# Minibinder substitutions against UPF0102 protein GX635_07550

The target is UPF0102 protein GX635_07550, from Synergistales.

Target sequence: MTAEHLLTGRRGEELAEAHLRAVGWTILERNVSFRGGELDIVARDGNELVVVEVRTRAPGWMQSGEESVGPRKIRRLVRTGMKYMDSRKWDGPWRIDVVAVTLPENGDAHIERFEDITAGGNFA

Starting binder sequence: DPDDVVVLDFEPGMTVEDMEAEFERAFGRPPAPAVRERLERLARVLENSGPVRIYQARMDARLIAIAMVAALDRVIARLRAQ

This is the structural model for those sequences.
Amino acid sequence: MTAEHLLTGRRGEELAEAHLRAVGWTILERNVSFRGGELDIVARDGNELVVVEVRTRAPGWMQSGEESVGPRKIRRLVRTGMKYMDSRKWDGPWRIDVVAVTLPENGDAHIERFEDITAGGNFA
Amino acid sequence: DPDDVVVLDFEPGMTVEDMEAEFERAFGRPPAPAVRERLERLARVLENSGPVRIYQARMDARLIAIAMVAALDRVIARLRAQ
Repeated sequence: MTAEHLLTGRRGEELAEAHLRAVGWTILERNVSFRGGELDIVARDGNELVVVEVRTRAPGWMQSGEESVGPRKIRRLVRTGMKYMDSRKWDGPWRIDVVAVTLPENGDAHIERFEDITAGGNFA
Repeated sequence: DPDDVVVLDFEPGMTVEDMEAEFERAFGRPPAPAVRERLERLARVLENSGPVRIYQARMDARLIAIAMVAALDRVIARLRAQ
């Protein structure tokens, strides 16, 4: 992983965070680490906490979104998300979303949000 | 203990009894009445959609019903909005 790739990831996370704030969410924490996993963003949407996995693609990349989060990553996010909620003594509702950021070559970044990936399916 | 993540698979054509069996396979207990009600609704909505997989953190038995009601309500709403 190159230095440019790491900076691209951080830029993507900053854009995702700005997007979430623009839609009215409160950012609670960023880059939370536990043994065995990390959470990119934890936010609050009304009375629900949302673990946000940020997927960033460099300029020129055409594919992004929910398809790049496979079963192993989903399981890890669920496990790590639960550790977070326990550690913060959160007994309320929570979910996991994906925010896919395609960085601009020119103009605005493209951002898609896929809600509740832990309760999604194979859509036909 | 191993496995902190439970996976449930629901497919079009399942009866509510089939969905209860899947829940029981996953959690080791039958669904509470509130969960069963959502499984019944899900069975109807799935007729016009595709299969659904739910990943759920394993937790104390008393919280399973609350968590699964929330998860099922979200899935049903999303499938109906399609």

Nothing here has been assayed: all structures and effects on binding are model predictions.

## Trial 1: V5Y

V5Y ranks lower than the starting design, which is the initial baseline. Val5, in the binder's first strand, rests against Arg75 and Val78 on a target helix. With tyrosine there, the binder cannot be placed reliably, possibly because the ring is too bulky for the space that valine fills.

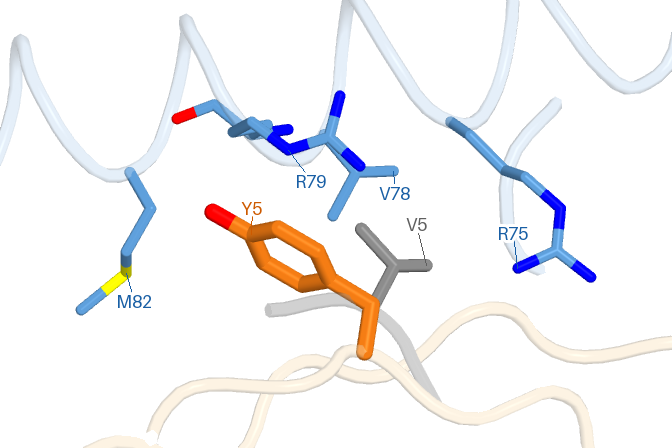
V5Y, with the old side chain in gray, the new one in orange, and target Arg75, Val78, Arg79 and Met82 in blue. Only one of the repeated predictions is pictured each time, with dashes for its possible hydrogen bonds; the text counts only contacts that most of the models share.

## Trial 2: R78M

The R78M variant is expected to be a weaker binder than the baseline. From the binder's third helix, Arg78 forms a salt bridge with target Asp116 and a hydrogen bond to the backbone of target Ala119. Methionine's neutral side chain can supply neither, which may be why the modelled complex becomes uncertain.

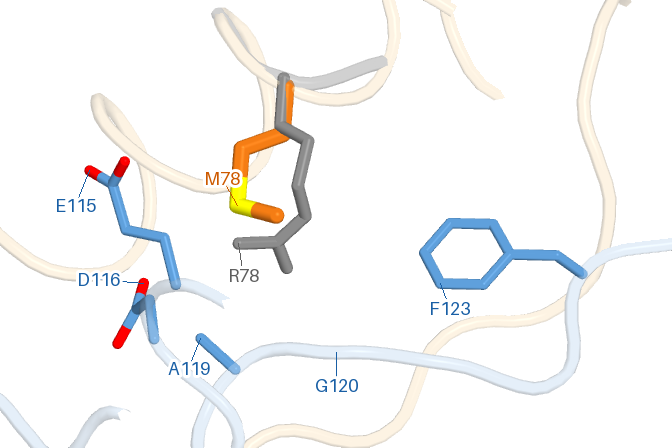
R78M with target Glu115, Asp116, Ala119, Gly120 and Phe123.

## Trial 3: R53Q

R53Q scores below the baseline. Arg53, in the binder's second strand, pairs backbone to backbone with target Gly120, while the variant has no dependable binding geometry. Glutamine has the same backbone groups, so that hydrogen bond alone does not explain the drop.

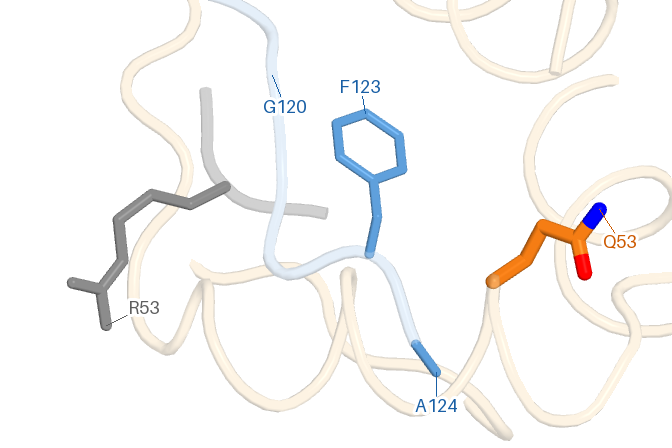
R53Q near target Gly120, Phe123 and Ala124.

## Trial 4: R74N

With R74N, the design ranks lower. Arg74, in the binder's third helix, forms salt bridges with target Glu48 and Asp116 and lies against target Arg95. Asparagine is uncharged and probably too short to span these acidic residues, and the variant's position on the target is unresolved.

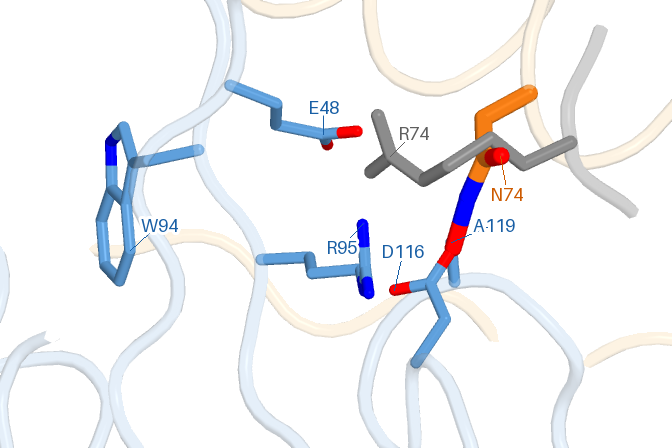
R74N with target Glu48, Trp94, Arg95, Asp116 and Ala119.

## Trial 5: P2D

P2D scores far above the baseline and is carried forward. Pro2, in the binder's N-terminal loop, has no persistent contact with the target, whereas Asp2 grazes target Arg75 and Arg79. Such light contact hardly accounts for so large a gain. A plausible contribution is longer-range attraction between the new negative charge and these arginines.

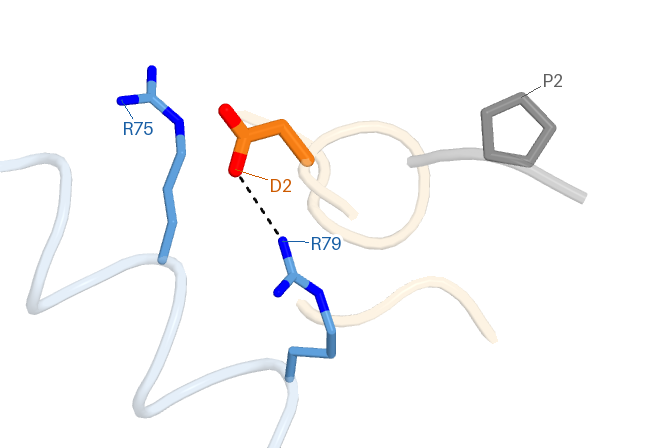
P2D beside target Arg75 and Arg79.

## Trial 6: D1T

D1T ranks about level with the new baseline, so Asp1 stays. Either residue at the binder's N-terminus hydrogen-bonds to target Arg79 through its own backbone, which may explain why the side chain matters little.

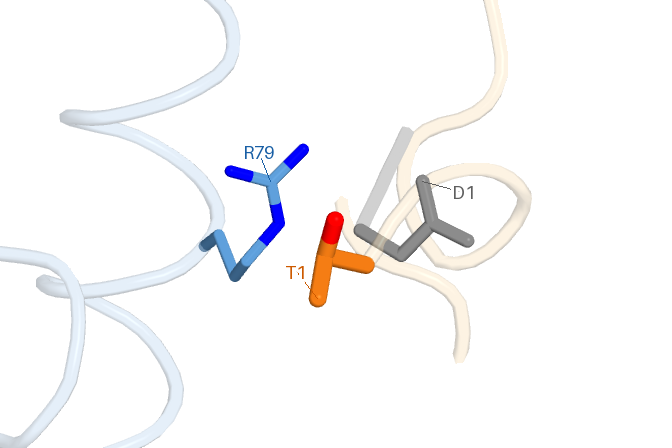
D1T beside target Arg79.

## Trial 7: I54M

The I54M variant is expected to be a stronger binder and becomes the baseline. Like isoleucine, methionine at this second-strand position sits against target Ala119. The new contacts appear elsewhere: binder Ile66 meets target Pro93, and binder Arg74 meets target Glu115. The flexible, unbranched side chain may let the third helix settle closer to the target.

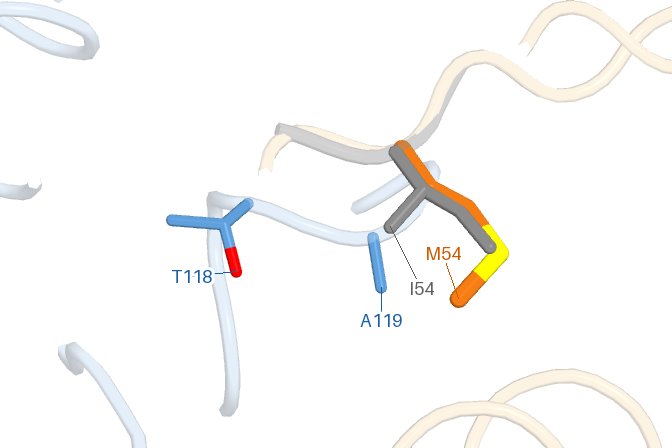
I54M with target Thr118 and Ala119.

## Trial 8: A67Q

A67Q ranks higher, making P2D/I54M/A67Q the baseline. Ala67, in the binder's third helix, makes no lasting contact with the target. Gln67 lies against target Trp94 and hydrogen-bonds to its backbone. The gain likely comes from a side chain long enough to cross the gap, with an amide that suits an available backbone group.

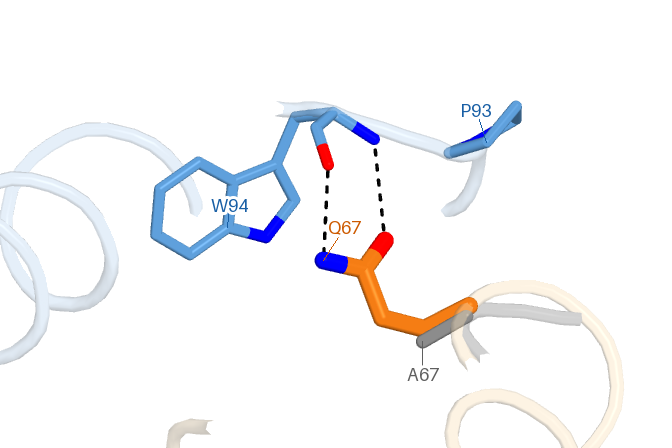
A67Q with target Pro93 and Trp94.

## Trial 9: R80E

R80E leaves the ranking essentially unchanged and is not kept. Neither arginine nor glutamate at this third-helix position engages the target, which probably explains why even a charge reversal is tolerated.

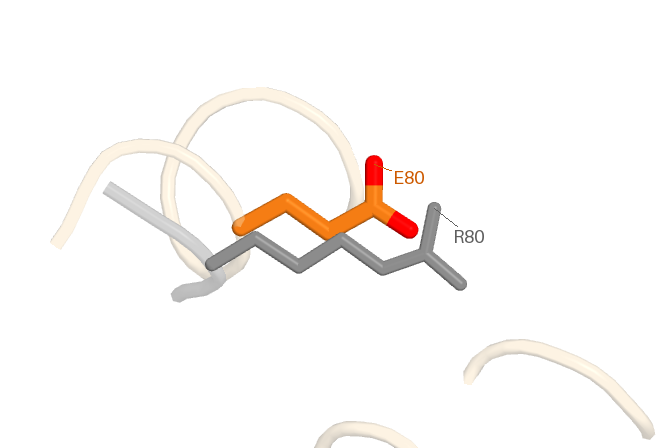
R80E, with no target residue close enough to draw.

## Trial 10: A57G

A57G scores about the same as the baseline, and Ala57 is retained. In the binder's second strand, alanine's methyl group rests on target Met82, while glycine only brushes target Val78 and Met82. This small hydrophobic contact seems to contribute little.

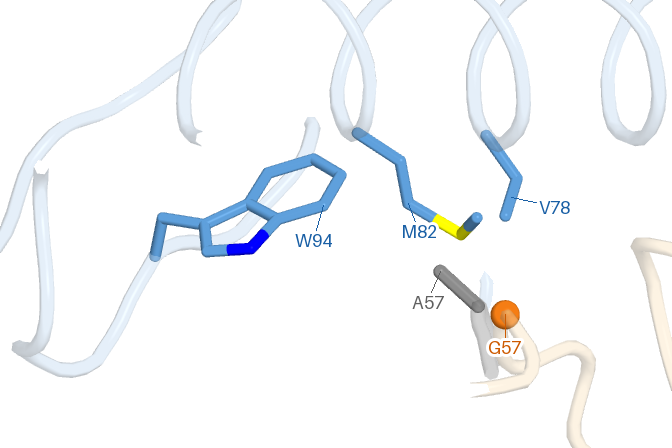
A57G near target Val78, Met82 and Trp94.

## Trial 11: R53M

R53M ranks far lower than the baseline. Binder Arg53 shares a main-chain hydrogen bond with target Gly120 that methionine could in principle keep, yet no reliable complex emerges. Glutamine and methionine both remove a positive charge and both rank lower, so the charge may matter, though the contacts do not show how.

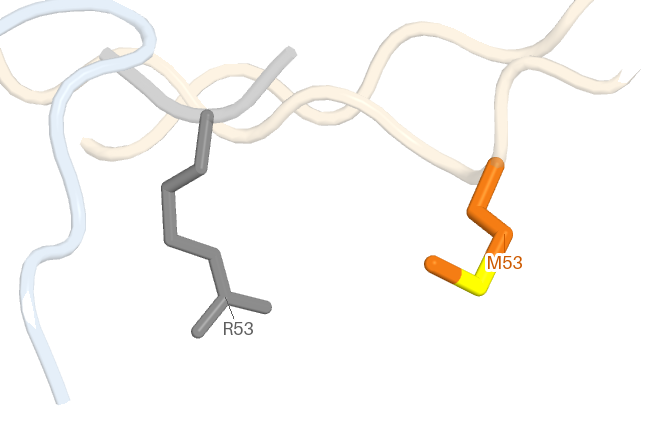
R53M, with no target residue within drawing distance.

## Trial 12: Q67V

With Q67V, the design is expected to be a much weaker binder. Valine loses both the packing and the hydrogen bond that binder Gln67 makes with target Trp94. Alanine lacks these too, but the drop here exceeds the gain from A67Q. Valine may carry an extra cost because β-branched residues are less suited to helices.

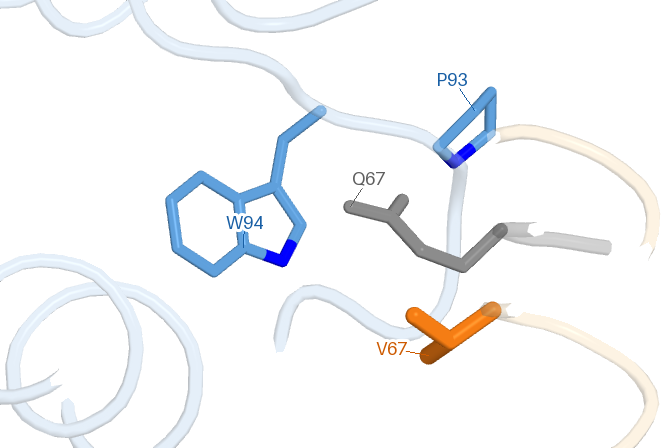
Q67V with target Pro93 and Trp94.

## Trial 13: R74Y

R74Y scores far below the baseline. Binder Arg74 bridges target Glu48 and Asp116 and touches Glu115, despite the like charge of nearby target Arg95. Tyrosine leaves the binding mode in doubt. Neither this large neutral residue nor the small asparagine can stand in for arginine, suggesting that the site needs a positive charge with reach.

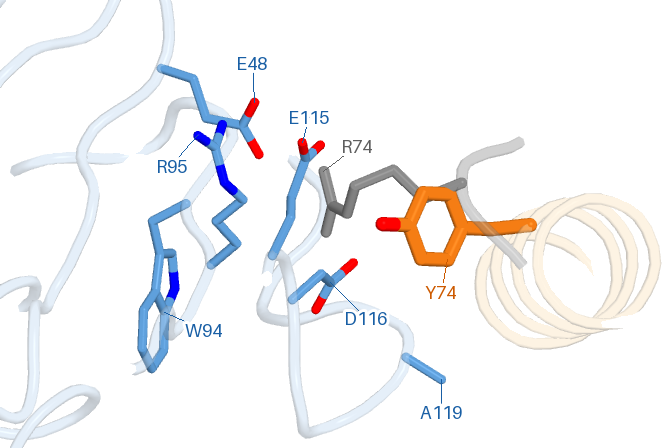
R74Y among target Glu48, Trp94, Arg95, Glu115, Asp116 and Ala119.

## Trial 14: E40D

E40D ranks on a par with the baseline and is not adopted. The substitution shortens an acidic side chain in the binder's second helix. Neither version has a steady partner on the target, consistent with the lack of effect.

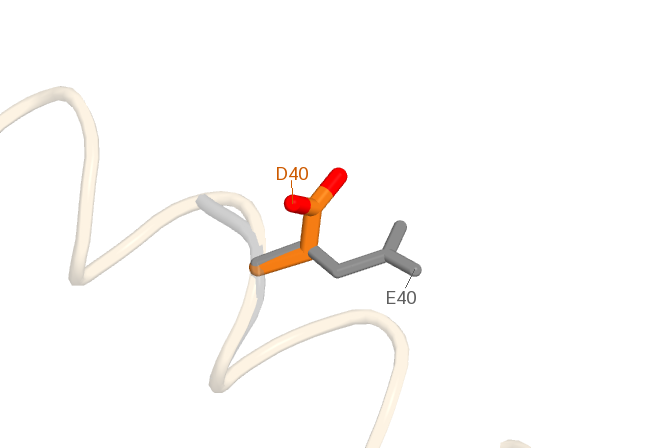
E40D, with no target residue near enough to show.

## Trial 15: Y55E

The Y55E variant is expected to bind much more weakly. Tyr55, in the binder's second strand, nestles against target Ile74, Arg75 and Thr118, and its backbone hydrogen-bonds to that of Thr118. With glutamate, the model finds no convincing arrangement. An acid might seem a good match for target Arg75, but the ring's broad packing surface appears to matter more here.

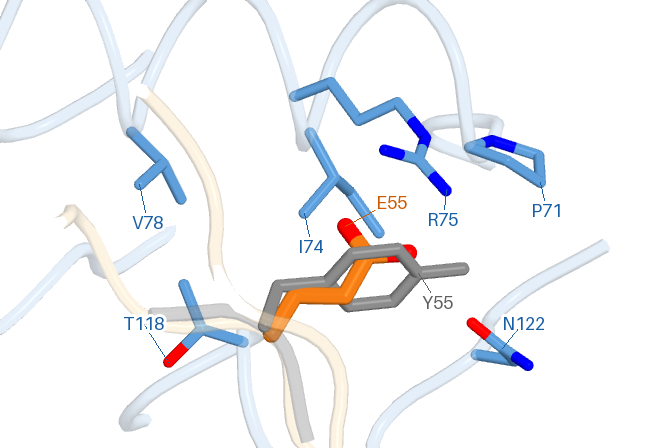
Y55E among target Pro71, Ile74, Arg75, Val78, Thr118 and Asn122.

## Trial 16: V75M

V75M makes no appreciable difference to the ranking, so the baseline stands. Val75, in the binder's third helix, only skims target Ala119. The longer methionine makes fuller contact with it, but the extra packing brings no evident predicted benefit.

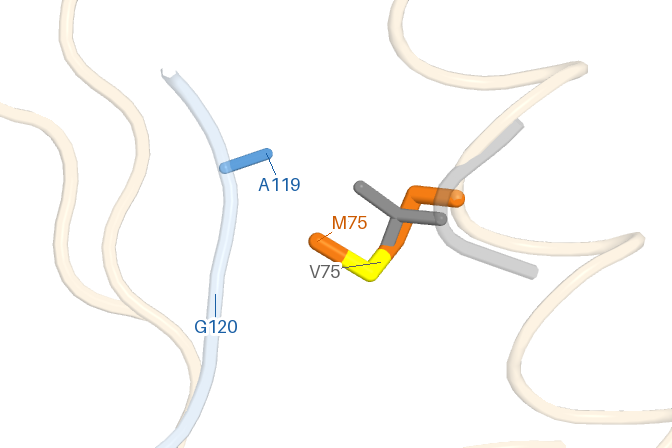
V75M beside target Ala119 and Gly120.

## Trial 17: V52T

V52T ranks far lower. Val52, in the binder's second strand, makes only glancing contact with target Gly120, yet the similarly shaped threonine leaves the binder without a well-defined placement. The target contacts do not explain this. Replacing a methyl with a hydroxyl might disturb hydrophobic packing within the binder.

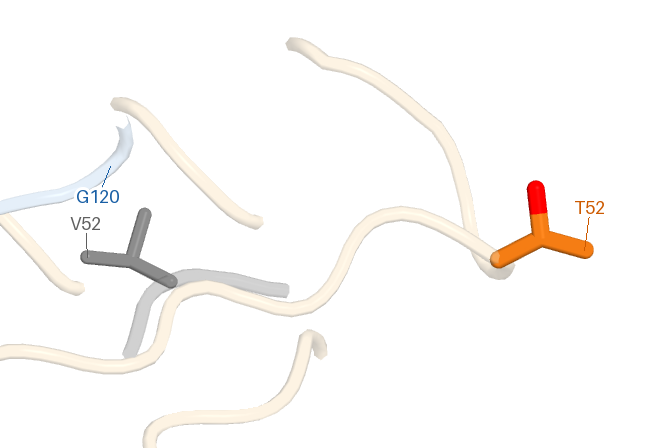
V52T beside target Gly120.

## Trial 18: Q56Y

Q56Y scores below the baseline. Gln56, in the binder's second strand, lightly touches target Val78 and Thr118, and tyrosine extends that faint contact to Ala119. Binder Arg74 gains a salt bridge with target Glu115, but binder Leu63 and Ile66 lose their contacts with target Asp91 and Gly92, respectively. The ring may shift the third helix, costing more at one end than it gains at the other.

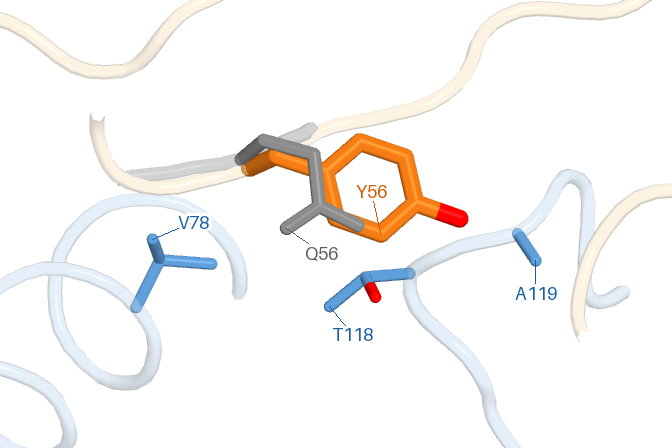
Q56Y with target Val78, Thr118 and Ala119.

## Trial 19: D2R

D2R is expected to give a far weaker binder than the baseline. Binder Asp2 sits just within reach of target Arg75, and with arginine in its place the predicted complex is unreliable. Repulsion from the target's arginines is a likely cause, and a preference for negative charge also fits aspartate's advantage over proline.

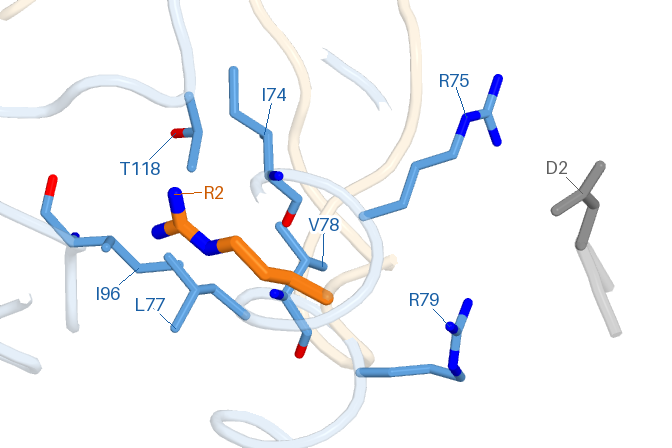
D2R with target residues including Ile74, Arg75, Val78 and Arg79.

## The highest-ranked design

The best design overall carries P2D/I54M/A67Q. It ranks far higher than the start, and its interface is predicted with confidence.

Final binder sequence: DDDDVVVLDFEPGMTVEDMEAEFERAFGRPPAPAVRERLERLARVLENSGPVRMYQARMDARLIAIQMVAALDRVIARLRAQ

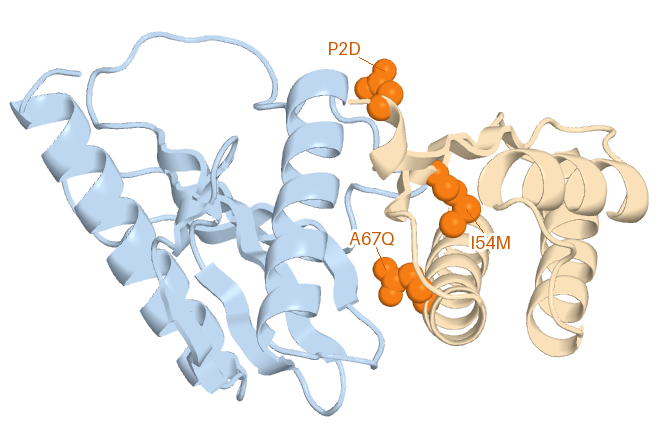
The final complex, with the target in pale blue, the binder in pale orange and the side chains of P2D/I54M/A67Q as orange spheres.

## What this target wants from a binder

The predictions favor a binder strand that pairs with the target's loop, joining the backbones of binder Arg53 and Tyr55 to target Gly120 and Thr118. Among the residues tried, this strand prefers nonpolar valine at 52, positively charged arginine at 53, flexible methionine at 54 and aromatic tyrosine at 55.

On the binder's third helix, they favor long polar side chains: Gln67 to reach target Trp94, Arg74 to pair with target Glu48 and Asp116, and Arg78, which in the final model hydrogen-bonds to the target backbone at Glu115, Asp116 and Ala119. Binder Leu63 and Ile66 add packing along target Asp91 to Pro93, though neither is varied directly. Facing the target helix that bears Arg75, Val78 and Arg79, the preference is for an acid at binder position 2 and a compact hydrophobic residue at 5.

The predictions disfavor a positive charge at binder position 2, bulky rings at 5 or 56, a hydroxyl at 52, an acid at 55, short nonpolar residues at 67, and neutral replacements for the arginines at 53, 74 and 78. Binder positions 1, 40, 57, 75 and 80 tolerate the substitutions tried, with little predicted gain or loss.